# Editing a nanobody against a bacterial DUF5655 protein

The starting design is a 123-residue nanobody (VHH) with no reliable position on its target, a bacterial DUF5655 domain-containing protein, possibly represented here by a single domain. All structures and outcomes are computed rather than measured, so the predicted effects on binding may be mistaken.

Target: MDQNTLFFFNQKPEAIPLYEAFERRLLAELEGVIIQPQKSQITLKNRRVFGAVSFLAARKAKDRPDPYITITLGLNRREGSPRIDQASEPYPGRWTHHLVIGSVEEIDGELMAWVREAFEFAAAKR

Starting design: QVQLVESGGGLAQAGGSLRLSCAASGRTSSIYAMAWFRQPPGKEREFVAAGRRSSDSTYYADSVKGRFTISRDNAKNTVYLQMNSLKPEDTAVYYCAASTKSFSSKAKFFQYWGQGTQVTVSS

Numbering runs sequentially along each chain, without an antibody numbering scheme. Every edit is to the binder and is made on the working design, the best so far.

## p.Lys108Arg

Problem: Lys108 lies in CDR3, the third binding loop, and has no dependable contacts. Is predicted binding worse or better with p.Lys108Arg?

Solution: Worse. Arginine spreads the same charge over a broader group, but the binder remains unplaced, so no contact explains the loss.

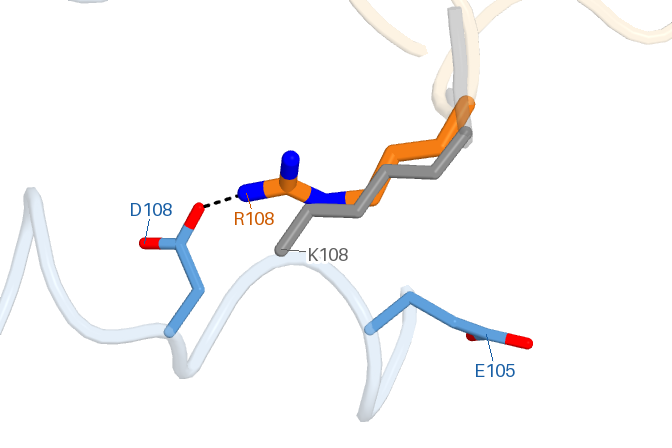
p.Lys108Arg near target Glu105 and Asp108, with the old side chain gray, the new one orange and target residues blue. Here and below, any dashes link polar atoms that lie close in one sampled model; only those that persist from model to model count as bonds in the text.

## p.Phe103Ala

Problem: Phe103 in CDR3 also has no established partner. Would p.Phe103Ala tighten or loosen the modelled grip?

Solution: Neither, likely. The pose stays uncertain, and the aromatic ring seems to contribute little in this setting. The working design stands.

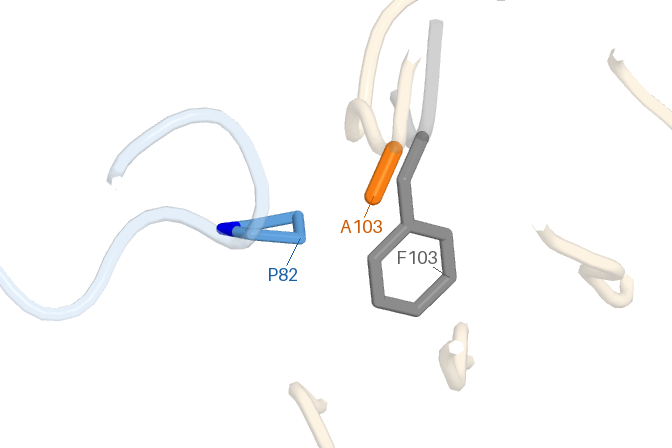
p.Phe103Ala with target Pro82.

## p.Phe103Trp and p.Phe109Leu

Problem: Neither CDR3 phenylalanine has defined contacts. Tell me whether p.Phe103Trp with p.Phe109Leu affects predicted binding.

Solution: It seems to: binding weakens. One ring grows and the other gives way to a branched chain, but without a trustworthy pose neither can be blamed.

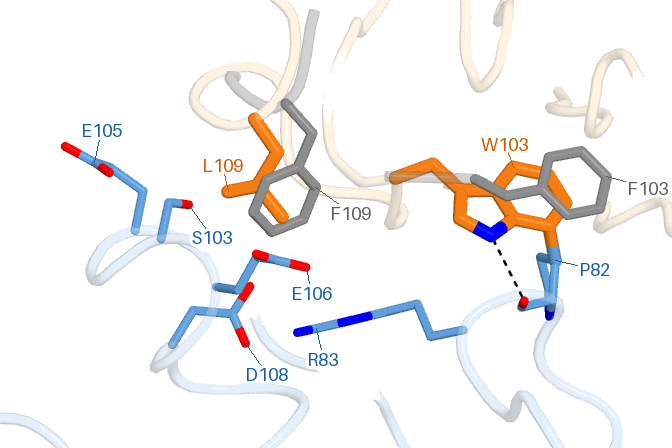
p.Phe103Trp and p.Phe109Leu with target Pro82, Arg83, Glu105 and Glu106.

## p.Tyr32Leu and p.Ser54Gly

Problem: Tyr32 in CDR1 and Ser54 in CDR2 have no assignable partners. Should the p.Tyr32Leu, p.Ser54Gly design be considered a downgrade?

Solution: Yes, a predicted downgrade. Both edits remove a hydroxyl, and glycine adds flexibility, but the unsettled complex leaves the cause open.

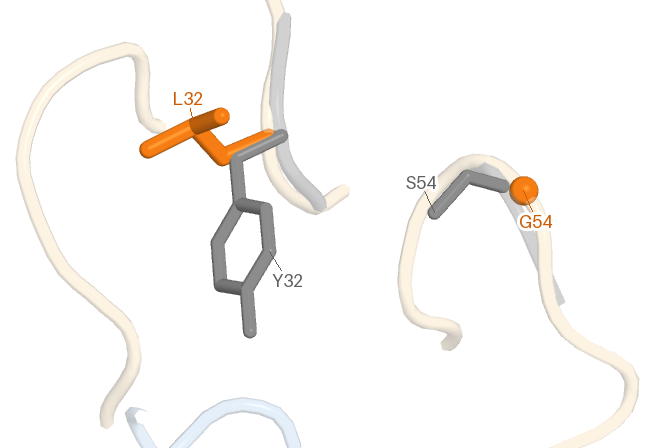
p.Tyr32Leu and p.Ser54Gly, with the old binder laid onto the new pose and no target residue close enough to draw.

## p.Tyr59Ile and p.Ser104Glu

Problem: Contacts are likewise unknown for Tyr59 in CDR2 and Ser104 in CDR3. Is modelled binding worse or better with p.Tyr59Ile and p.Ser104Glu?

Solution: Worse. No clear pose emerges, and the lost ring cannot be separated from the added charge.

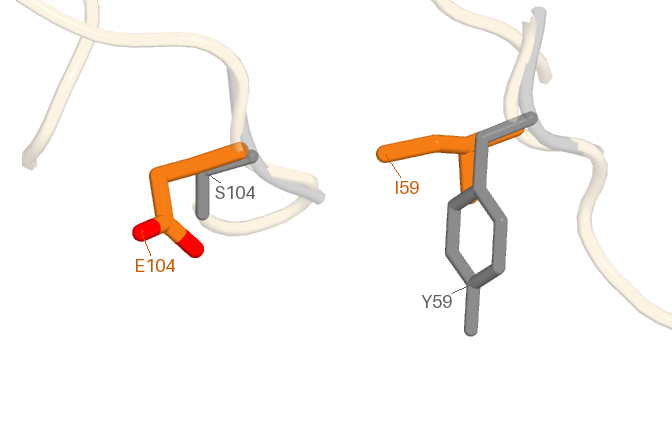
p.Tyr59Ile and p.Ser104Glu, with the old binder overlaid on the new pose and no target residue within drawing range.

## p.Tyr59Met

Problem: Tyr59, still without a known partner, now changes alone. Would p.Tyr59Met tighten or loosen the predicted grip?

Solution: Loosen it. The binder is again unplaced. Together with the isoleucine design, this hints that a greasy chain cannot stand in for the aromatic ring. The starting design remains the working design.

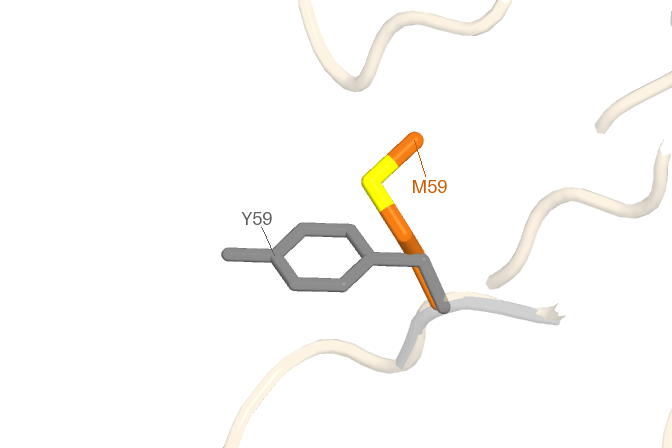
p.Tyr59Met, with the old binder overlaid on the new pose and no target residue near enough to show.

## p.Ser105Asp

Problem: Ser105 in CDR3 has no reliable contacts. Tell me whether p.Ser105Asp affects computed binding.

Solution: It seems to: binding improves greatly, and the binder takes a definite pose. The contacts of Asp105 do not explain this, since it sits near target Glu110, a like charge. It may instead help shape CDR3, whose Lys106 and Lys108 now pair with target acids. This becomes the working design.

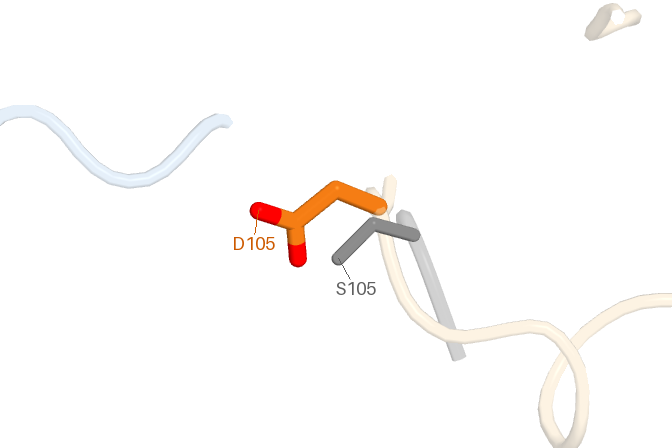
p.Ser105Asp, with no target residue close enough to draw.

## p.Ser102Asn

Problem: Ser102 in CDR3 hydrogen-bonds to target Glu106. Should the p.Ser102Asn design count as a downgrade?

Solution: No, essentially a lateral move in predicted binding. Asparagine keeps the bond and also rests against that glutamate. Either small polar side chain seems adequate, and serine stays.

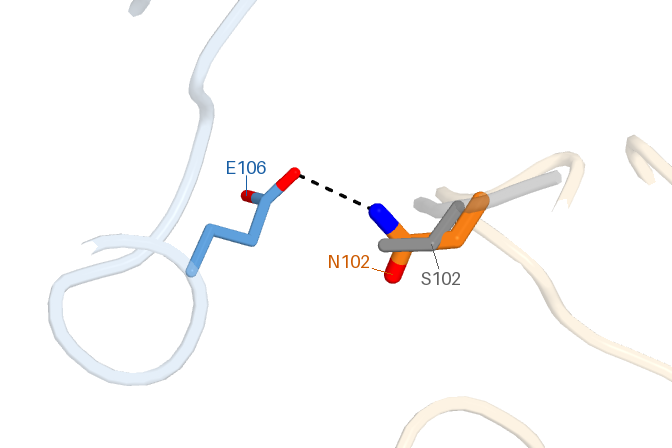
p.Ser102Asn with target Glu106.

## p.Lys108Arg and p.Phe110Tyr

Problem: In CDR3, Lys108 lies against target Asp108 and forms a salt bridge with it, while Phe110 makes no lasting contact. Is predicted binding worse or better with p.Lys108Arg and p.Phe110Tyr?

Solution: Worse. Arg108 keeps the bridge but loses the close fit and approaches target Arg83, another positive charge. Tyr110 finds no partner. Repulsion may contribute, and arginine alone also fared worse earlier, though the tyrosine cannot be cleared. Both edits are dropped.

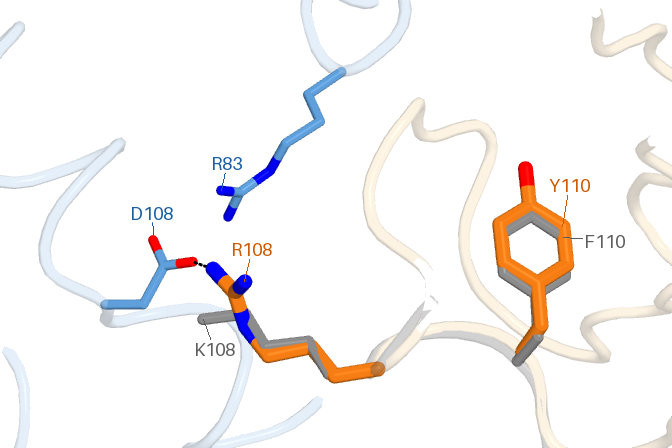
p.Lys108Arg and p.Phe110Tyr with target Arg83 and Asp108.

## p.Asp105Thr and p.Lys106Arg

Problem: In CDR3, Asp105 sits near target Glu110, and Lys106 forms a salt bridge with that glutamate. Would p.Asp105Thr with p.Lys106Arg tighten or loosen the modelled grip?

Solution: Loosen it, by a lot, and the pose becomes unreliable. Threonine resembles the original serine, so losing the aspartate is a plausible cause, although the bulkier arginine may share the blame.

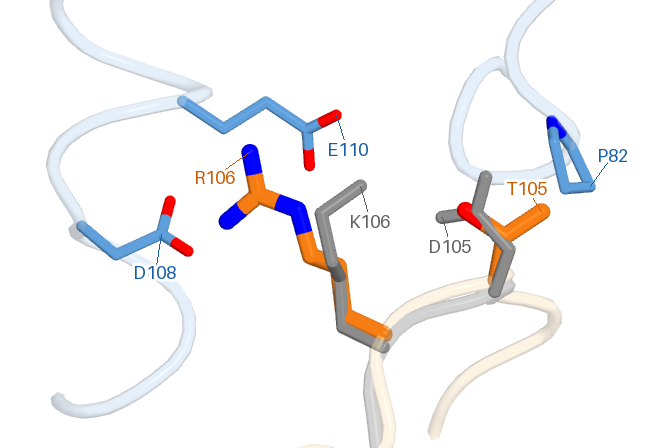
p.Asp105Thr and p.Lys106Arg with target Pro82, Asp108 and Glu110.

## p.Tyr59Asn and p.Phe109Thr

Problem: Tyr59 in CDR2 rests on target Pro82, and Phe109 in CDR3 lies against target Arg83, Glu105 and Glu106. Tell me whether p.Tyr59Asn with p.Phe109Thr affects predicted binding.

Solution: It seems to: binding weakens sharply, and the defined pose is lost. Small polar side chains probably cannot cover the surfaces these rings do, though either edit could dominate.

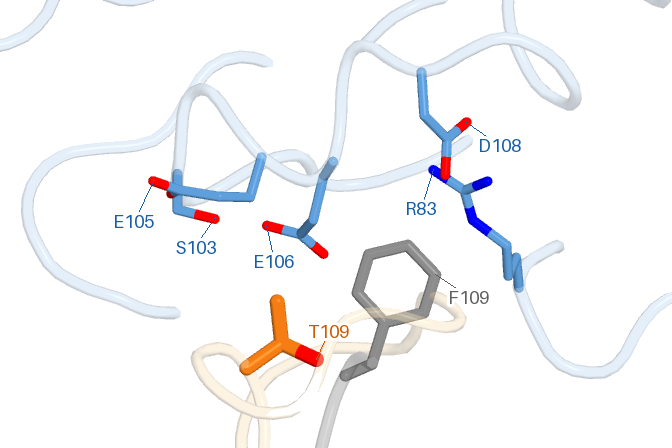
p.Phe109Thr with target Arg83, Glu105 and Glu106.

## p.Arg52Ile and p.Phe103Glu

Problem: Arg52 in CDR2 forms a salt bridge with target Asp85. Phe103 in CDR3 touches target Pro82 and shares a backbone-to-backbone hydrogen bond with target Arg83. Should the p.Arg52Ile, p.Phe103Glu design be considered a downgrade?

Solution: Yes, a large predicted downgrade, with no dependable pose. Isoleucine cannot form the bridge, and glutamate would bring charge to a nonpolar proline. Either could matter, and neither is kept.

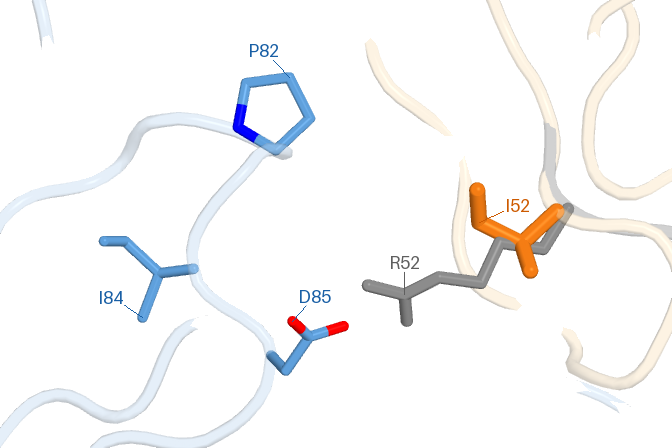
p.Arg52Ile, laid onto the earlier design's pose, with target Pro82, Ile84 and Asp85.

## p.Tyr59Trp and p.Phe103Ala

Problem: Tyr59 and Phe103 both touch target Pro82, and Phe103 has its backbone bond to target Arg83. Is computed binding worse or better with p.Tyr59Trp and p.Phe103Ala?

Solution: Better. Trp59 covers target Ser81 and Pro82 and hydrogen-bonds to the backbone of target Gly80. Ala103 still touches the proline but loses the backbone bond, while binder Arg52 gains hydrogen bonds to the target backbone at Pro82 and Ile84.

Tryptophan's broad ring and NH donor plausibly suit this loop, and alanine may make room. Alanine alone was neutral, but only before the binder had a pose, so the credit stays shared. Both edits enter the working design.

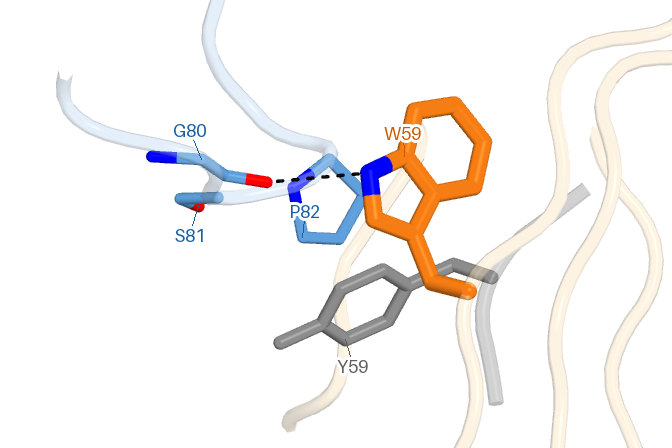
p.Tyr59Trp with target Gly80, Ser81 and Pro82.

## p.Thr100Arg and p.Lys101Tyr

Problem: In CDR3, Thr100 has no persistent partner, and the backbone of Lys101 hydrogen-bonds to target Arg59. Would p.Thr100Arg with p.Lys101Tyr tighten or loosen the predicted grip?

Solution: Neither, likely. Arg100 stays unengaged. Tyr101 keeps the backbone bond, leans on target Ser103 and Glu106, and hydrogen-bonds to target Glu105. These added contacts bring no evident net gain, and the working design is unchanged.

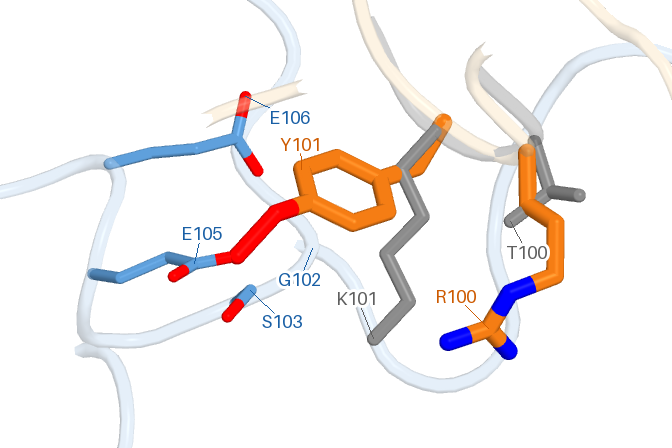
p.Thr100Arg and p.Lys101Tyr with target Ser103, Glu105 and Glu106.

## p.Ser55Asp and p.Lys101Ile

Problem: Ser55 in CDR2 makes no consistent contact, and Lys101 bonds to target Arg59 through its backbone. Tell me whether p.Ser55Asp with p.Lys101Ile affects modelled binding.

Solution: It seems to: binding improves. Ile101 retains the backbone bond and nestles against target Pro65 and Gly102, a patch that plausibly suits a compact hydrophobe. Asp55 has no regular partner, yet its loop changes contacts. Binder Ser54 loses a hydrogen bond to target Asp63, while binder Arg53 gains a salt bridge to that aspartate and a hydrogen bond to the backbone of target Lys62. Either edit could be responsible, and both are carried forward.

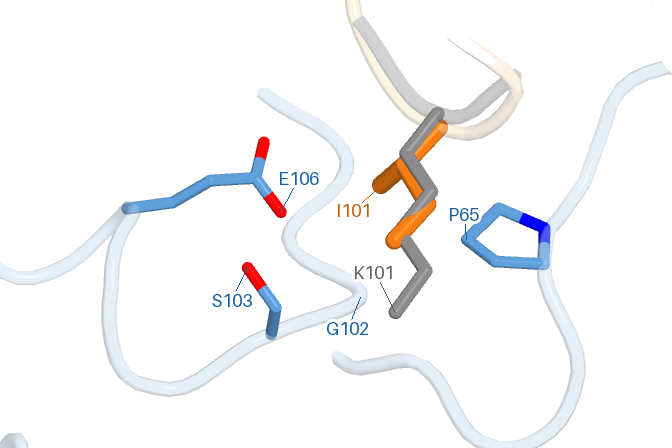
p.Lys101Ile with target Pro65, Gly102, Ser103 and Glu106.

## p.Tyr32Thr and p.Phe109Ile

Problem: Tyr32 in CDR1 lies against target Arg59 and Asp63 and hydrogen-bonds to target Asp85. Phe109 in CDR3 contacts target Arg83 and Glu106. Should the p.Tyr32Thr, p.Phe109Ile design count as a downgrade?

Solution: Yes, a severe predicted downgrade, leaving the binder's position uncertain. Threonine probably lacks tyrosine's reach, and isoleucine lacks a flat face to lay along arginine. Their separate costs are unknown, and both edits are discarded.

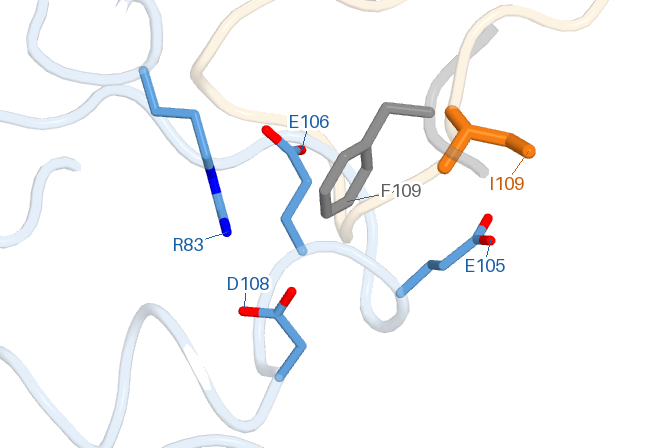
p.Phe109Ile, laid onto the earlier design's pose, with target Arg83, Glu105, Glu106 and Asp108.

## The best design

The best design carries p.Ser55Asp, p.Tyr59Trp, p.Lys101Ile, p.Phe103Ala and p.Ser105Asp. It is predicted to bind far better than the start, with a confidently modelled interface.

Final design: QVQLVESGGGLAQAGGSLRLSCAASGRTSSIYAMAWFRQPPGKEREFVAAGRRSDDSTWYADSVKGRFTISRDNAKNTVYLQMNSLKPEDTAVYYCAASTISASDKAKFFQYWGQGTQVTVSS

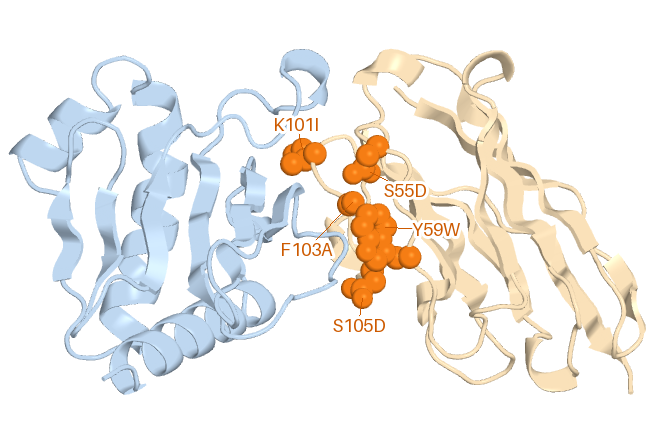
The whole final complex, with the target pale blue, the binder pale orange and side chains that differ from the start as orange spheres.

## What this target wants

The predictions favor a binder that embraces the target stretch from Gly80 to Asp85. That means a large aromatic, Trp59, over the Pro82 loop, a small Ala103 beside it, and Arg52 donating hydrogen bonds to the target backbone. Binder Tyr32 supplies a ring against target Arg59 and a hydroxyl for Asp85, while binder Phe109 lies on target Arg83 and Glu106.

They also favor positive partners for the target's acids: binder Arg53 for Asp63, Lys106 for Glu110 and Lys108 for Asp108. Hydrophobic Ile101 suits target Pro65, although it arrives together with Asp55. Binder Asp105 gives the clearest single gain, despite the like charge nearby.

The predictions argue against arginine at binder position 108 and non-aromatic residues at 59. Designs that lose Tyr32, Arg52, Asp105 or Phe109 also fare worse, though each of those losses comes paired with another edit.